The starting design was a 92-residue minibinder that rested its first and third helices against a ribbon-helix-helix domain-containing protein from Bacillota.

Target sequence: MKKVVKVKAPKEVAEAYKMIKKKIDYPVLLQDKWAFEDFLQLKEKIDIMLTIESFSAPGYIKRDDSITVYVEEALLDQLKERAEELGVKRNTIMIQAIKNYCTYHGKEIGIKFDWSF

Starting binder: HPGESEEERQRRLLREQTLSEMPLFIRFVKKARAEIEASSNDDQELRRRFKELEAAFEAAEKDPNAALEVLRLASELSSIWFVLVVYPRYLQ

Computed backbone of the complex, before any changes:
């Protein structure tokens, strides 16, 4: 069963995902699944700047926006297990997964995101 | 919706979103089928899955509660489609 989850994320990631979902001619409900499954299946790495998770630490990237996702509880559990393996919060890997998804599908619609991190 | 549990609310929101995107689900399934058939030699299991999806689309037209089965079947198909079509495209 899918759950509604809010992901605190940097504004540029949230805006990119919003743009991708509007421009790609696929159901929105499938894209959240794909973003997170791709991260898990491809065993993707986390950008070093996102591993800085304390808002008071030097180099912290503000998570000043929110992304609403529809994800099966089993997939959320897998994301949590992967986050524990990587030593970060689940929210951190969800941000990375979405960023990677935008990068991949940006190519498909002719958009190259210029990430600040 | 008074008296609705959070679990019931989540299912309702998913059903409503699936219904609102039904034309996109139909379009995606048609596209995925064409691309998989162009890239695959053996599609007996896929033929069964496409028949199930056709039945699920028809059921959802008659009963909104059947829409969640479309979501489930399309999600499963999309994982197969990703492996057969999308991943090879990205690895080129």
């Amino acid at each position: 069963m899918k759950k509604v989850v809010k992901v605190k994320a940097p504004k540029e990631v949230a805006e990119a995902y919003k743009m991708i979902k509007k421009k790609i001619d696929y159901p929105v409900l499938l894209q959240d699944k794909w973003a997170f499954e791709d991260f898990l299946q491809l065993k993707e790495k986390i950008d070093i700047m996102l591993t800085i998770e304390s808002f008071s630490a030097p180099g912290y990237i503000k998570r000043d926006d929110s992304i609403t996702v529809y994800v099966e509880e089993a997939l959320l559990d897998q994301l949590k297990e992967r986050a524990e393996e990587l030593g970060v919060k689940r929210n951190t890997i969800m941000i990375q997964a979405i960023k990677n998804y935008c990068t991949y599908h940006g190519k498909e619609i002719g958009i190259k995101f210029d990430w600040s991190f | 919706h008074p008296g609705e549990s959070e679990e019931e609310r989540q299912r309702r929101l998913l059903r409503e979103q699936t219904l609102s995107e039904m034309p996109l689900f139909i379009r995606f399934v048609k596209k995925a089928r064409a691309e998989i058939e162009a890239s695959s030699n053996d599609d007996q299991e896929l033929r069964r899955r496409f028949k199930e999806l056709e039945a699920a689309f028809e059921a959802a037209e008659k009963d909104p509660n059947a829409a969640l089965e479309v979501l489930r079947l399309a999600s499963e198909l999309s994982s197969i489609w990703f492996v057969l079509v999308v991943y090879p495209r990205y690895l080129q």

Helix 1 ran from the target's N-terminus across the stretch from Asp25 to Leu30, while helix 3 reached target Lys2, Lys33, Trp34 and Tyr104. All structures here were modelled, and every effect on binding came from a computed interface score rather than an experiment.

## Variant 1: F28W

Binder Phe28, in helix 1, lay against target Tyr26, Pro27, Leu30 and Trp34. With F28W, computed binding was essentially unchanged, and the swap was not kept. The larger ring met the same partners, and binder Phe82 gained contact with target Trp34.

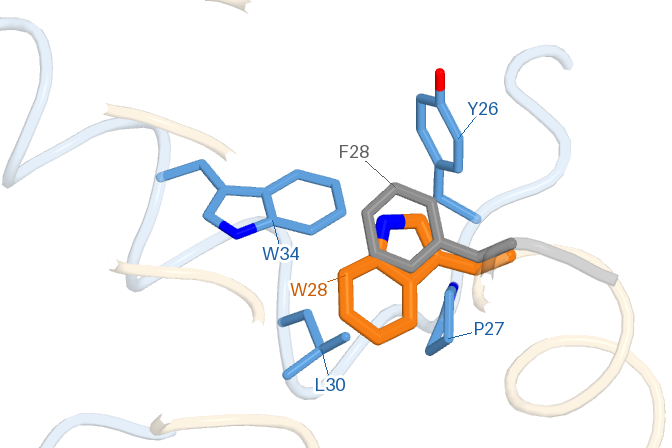
F28W, with the old side chain gray, the new one orange, and target Tyr26, Pro27, Leu30 and Trp34 blue. Throughout, dashed lines are the polar contacts of just the one model drawn; the discussion ignores those that don't recur across predictions.

## Variant 2: S79K, W81Y, Y90A

In helix 3, Ser79 hydrogen-bonded to target Lys33, Trp81 touched target Tyr26 and Trp34, and Tyr90 met target Tyr104. Swapping all three left the score about level, so the starting design stayed. The binder shifted, with Lys79 and Tyr81 only grazing the target and Ala90 still against Tyr104. New contacts elsewhere may have offset the losses.

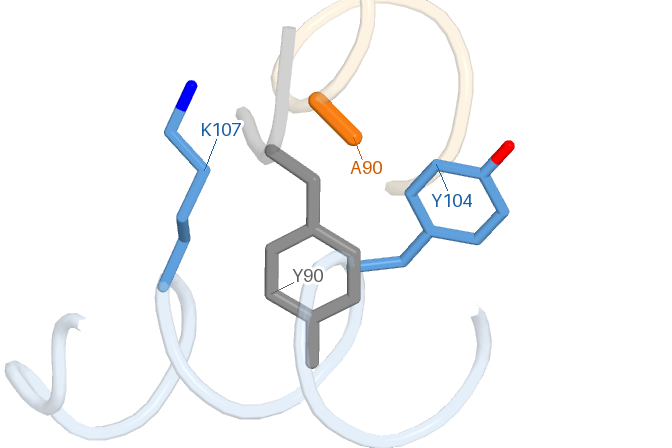
Y90A near target Tyr104 and Lys107, with the old binder overlaid on the new pose.

## Variant 3: E21V, F25R, K31R

In helix 1, Glu21 hydrogen-bonded to the target backbone at Val28 and Leu29, Phe25 covered target Pro27, Leu29 and Leu30, and Lys31 hydrogen-bonded to target Tyr26. The triple swap was predicted to bind far worse and was dropped. No reliable pose emerged. Valine's side chain cannot hydrogen-bond and arginine suits a nonpolar patch poorly, but no single swap could be blamed.

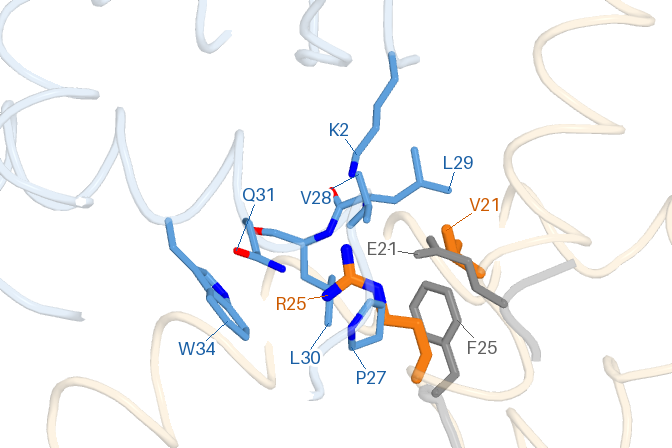
E21V and F25R overlaid on the earlier pose, near target Pro27, Val28, Leu29 and Leu30.

## Variant 4: F25H, L71K, S78P

These swaps replaced Phe25 and two helix 3 residues: Leu71, which touched target Lys2 and Leu29, and Ser78, which hydrogen-bonded to target Trp34. Computed binding went down sharply, and the variant was discarded. Its placement was uncertain; lost nonpolar contact and a helix-disrupting proline could both have contributed.

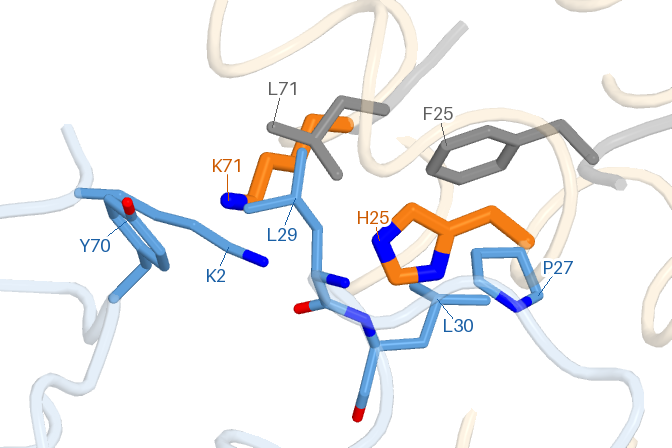
F25H and L71K on the earlier pose, with target Lys2, Pro27, Leu29 and Leu30.

## Variant 5: Q17E

Gln17 of helix 1 leaned on target Leu29. Q17E made little difference by the score and was not adopted. The similarly shaped glutamate kept that contact, suggesting that charge mattered little here.

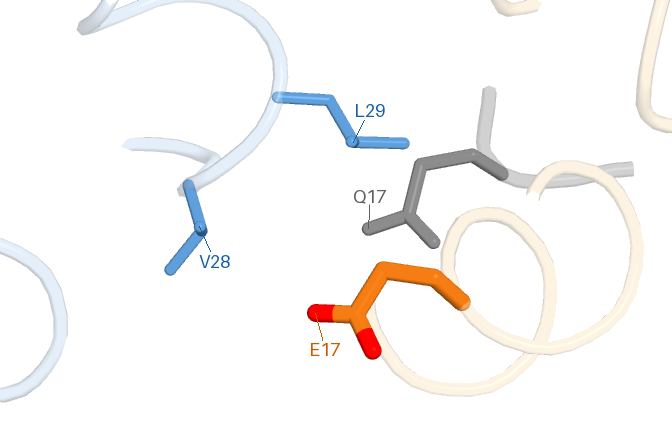
Q17E beside target Val28 and Leu29.

## Variant 6: Q10M

Gln10, early in helix 1, touched Val4 on a target strand. Q10M was far inferior by the score and was rejected. The model could not settle on a pose. A polar side chain may have been needed, though the original contact did not explain so large an effect.

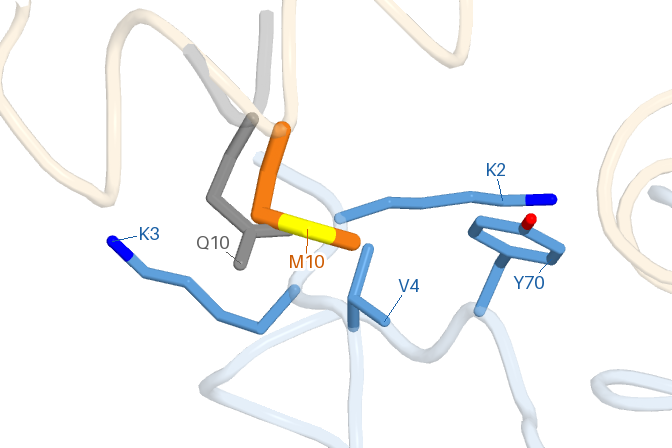
Q10M on the earlier pose, near target Lys2, Lys3, Val4 and Tyr70.

## Variant 7: E16D, F28W, Y90R

Binder Glu16 had no steady partner, Phe28 occupied the patch around target Tyr26 and Trp34, and Tyr90 touched target Tyr104. This variant was predicted to bind better and became the best design so far. Arg90 kept the Tyr104 contact and added a salt bridge to target Asp38. Trp28 held the same patch, binder Phe82 reached Trp34, and Asp16 remained unengaged. Since F28W alone had been neutral, the salt bridge was a plausible cause, though never isolated.

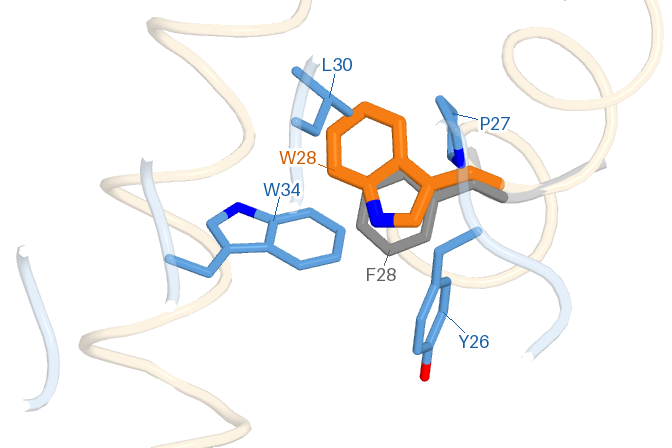
F28W among target Tyr26, Pro27, Leu30 and Trp34.

## Variant 8: L71K

Binder Leu71 sat against target Lys2 and Leu29. With L71K alone, computed binding went down, so leucine stayed. Lys71 touched target Leu29 and Leu30 but brought a positive charge close to Lys2, and helix 1 lost contacts with target Met1 and Val4. Repulsion was the likely cost.

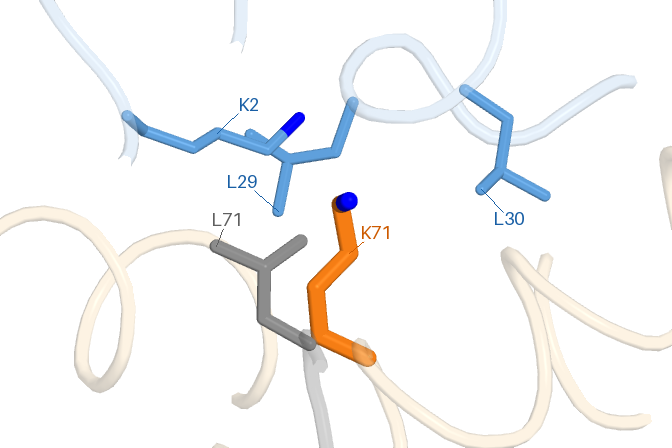
L71K beside target Lys2, Leu29 and Leu30.

## Variant 9: E21D, L71R, R90K

Binder Glu21 held the target backbone, Leu71 adjoined target Lys2, and Arg90 paired with target Asp38. The combination scored as far inferior to the best design so far and was set aside. With no dependable pose, the causes were conjectural: aspartate may have been too short, and Arg71 may have repelled Lys2.

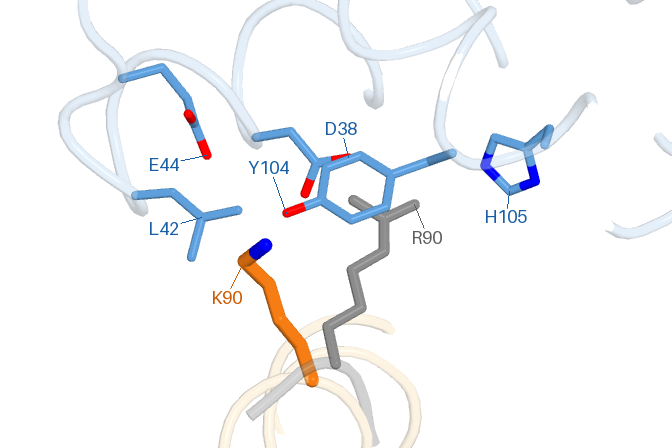
R90K on the earlier pose, near target Asp38 and Tyr104.

## Variant 10: R11K, E21K, F82Q

Besides the backbone-binding Glu21, these swaps replaced Arg11, which touched target Met1, and Phe82, which met target Trp34 and Asp38. Computed binding fell steeply, and none was kept. The binder could not be placed reliably. Lysine cannot accept hydrogen bonds as Glu21 could, which offered one explanation.

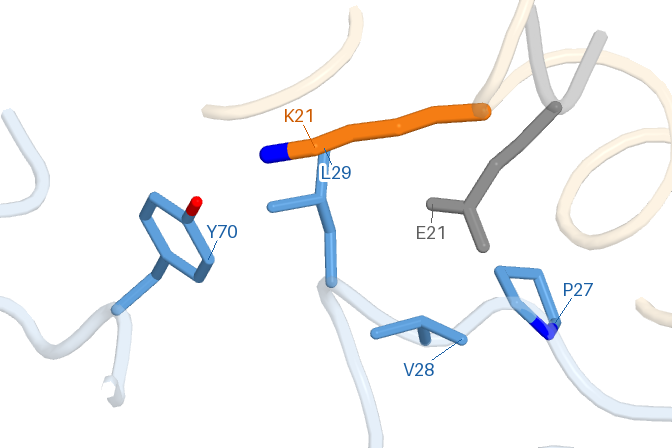
E21K on the earlier pose, with target Pro27, Val28, Leu29 and Tyr70.

## Variant 11: L14V, E21R, A74V

Binder Leu14 touched target Tyr70, Glu21 bonded to target Val28 and Leu29, and Ala74 skimmed target Leu30. Predicted to bind far worse, this variant was also dropped. It lacked a trustworthy pose; losing Glu21 was again a suspect, although either valine might have contributed.

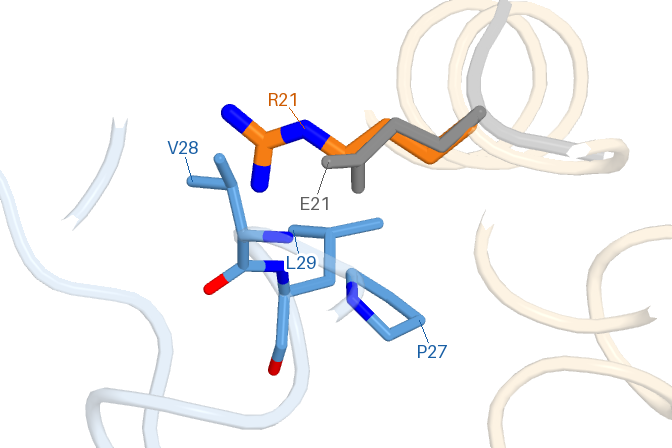
E21R on the earlier pose, beside target Pro27, Val28 and Leu29.

## Variant 12: Y87H

Tyr87 of helix 3 rested on target Gln41 and Leu42. Computed binding held steady with Y87H, and tyrosine was retained. Histidine touched target Asp38 and Gln41, apparently an even exchange.

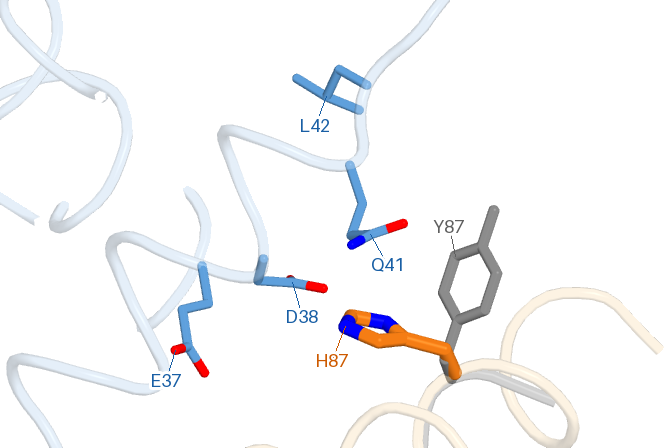
Y87H near target Glu37, Asp38, Gln41 and Leu42.

## Variant 13: V83M

Val83, also in helix 3, only brushed target Gln41. V83M roughly tied with the best design so far and was not carried forward. The longer methionine made fuller contact with Gln41, but covering that polar residue seemed to add little.

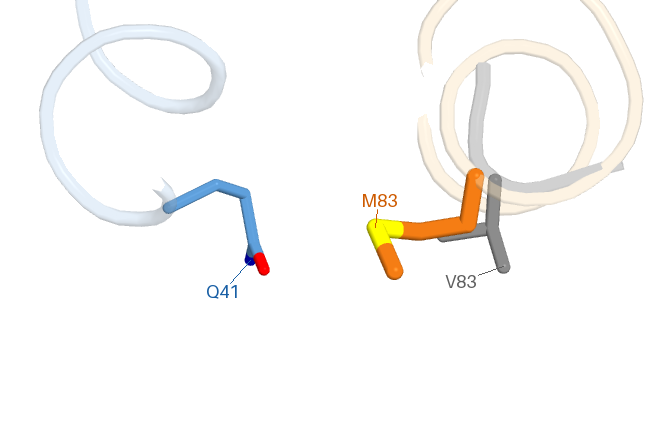
V83M beside target Gln41.

## Variant 14: E21I

Binder Glu21, which lay against target Pro27 and bonded to the Val28 and Leu29 backbone, was now swapped alone. E21I was predicted to bind far worse and was rejected. No convincing pose remained. Backbone NH groups at the start of a helix lack partners within it, so glutamate probably capped this target helix, as isoleucine could not.

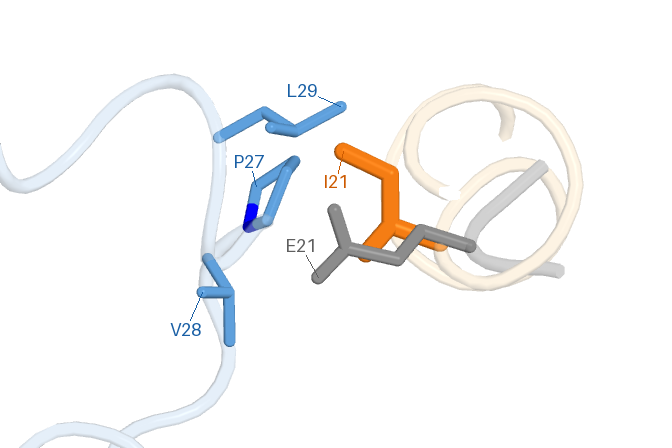
E21I on the earlier pose, facing target Pro27, Val28 and Leu29.

## Variant 15: Q10R

Binder Gln10 contacted target Val4. Q10R was neither superior nor inferior by the score, so glutamine stayed. Arginine made only glancing contact with target Met1, Lys2 and Val4. Taken with Q10M, this hinted that polarity mattered more here than close packing.

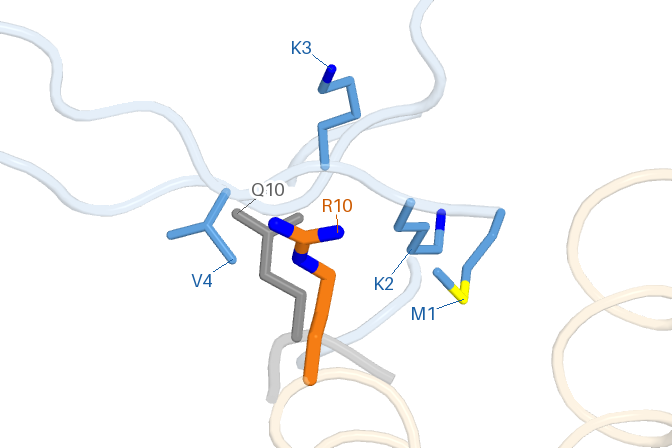
Q10R near target Met1, Lys2, Lys3 and Val4.

## Variant 16: L71E

Binder Leu71 still lay against target Lys2 and Leu29. Computed binding went up with L71E, making this the best design so far. Glu71 formed a salt bridge with Lys2, and binder Gln10 gained a hydrogen bond to the target's Val4 backbone, while some contacts with target Pro27, Lys33 and Tyr70 were lost. The opposite effect of lysine pointed to charge pairing as the reason.

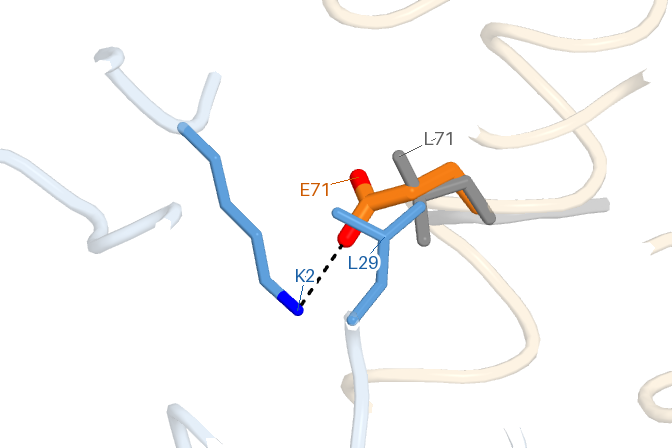
L71E beside target Lys2 and Leu29.

## Variant 17: F82M

Phe82 of helix 3 touched target Trp34. F82M was superior by the score and was kept. Methionine met the same residue, so the contacts did not explain the gain; its flexible chain may have fitted the ring more closely.

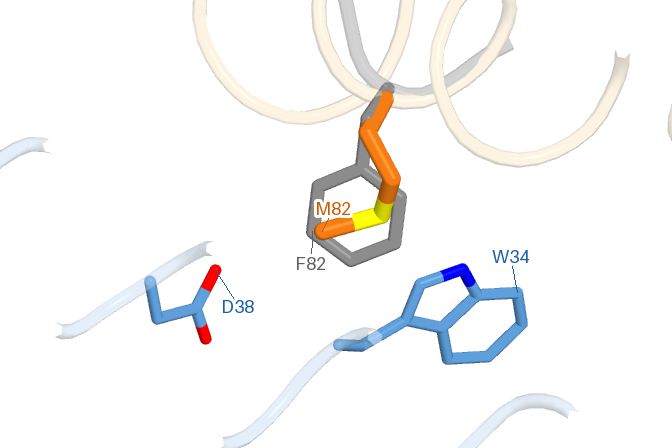
F82M near target Trp34 and Asp38.

## What the target favored

The best design overall carried E16D, F28W, L71E, F82M and Y90R. It had a confidently modelled interface and was predicted to bind far better than the start.

Final binder: HPGESEEERQRRLLRDQTLSEMPLFIRWVKKARAEIEASSNDDQELRRRFKELEAAFEAAEKDPNAALEVERLASELSSIWMVLVVYPRRLQ

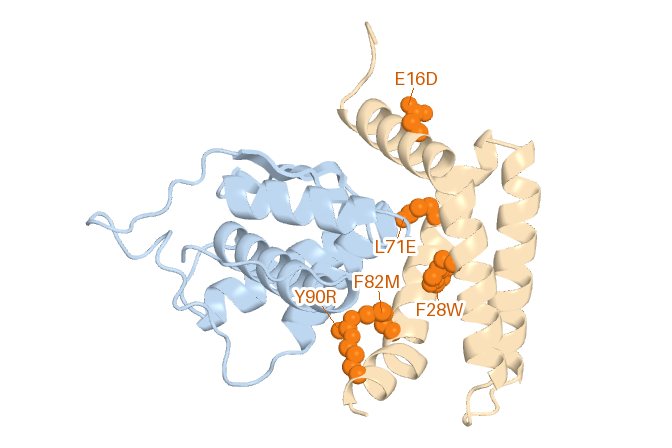
The final complex, with the target pale blue, the binder pale orange and the changed side chains as orange spheres.

The predictions favored glutamate at binder position 21, bonded to the backbone of target Val28 and Leu29; every variant lacking it fared far worse. Nearby, binder Phe25, an aromatic ring at 28 and methionine at 82 covered the nonpolar surface from target Tyr26 to Trp34, and binder Ser78 hydrogen-bonded to Trp34, though Phe25 and Ser78 were never swapped alone.

Around this core, the predictions favored complementary charges: glutamate at 71 facing target Lys2 and, less certainly, arginine at 90 facing target Asp38. Binder positions 17, 83 and 87 tolerated the swaps tried. The changes to avoid were replacing Glu21, putting a positive charge at 71, and exchanging the polar residue at 10 for methionine.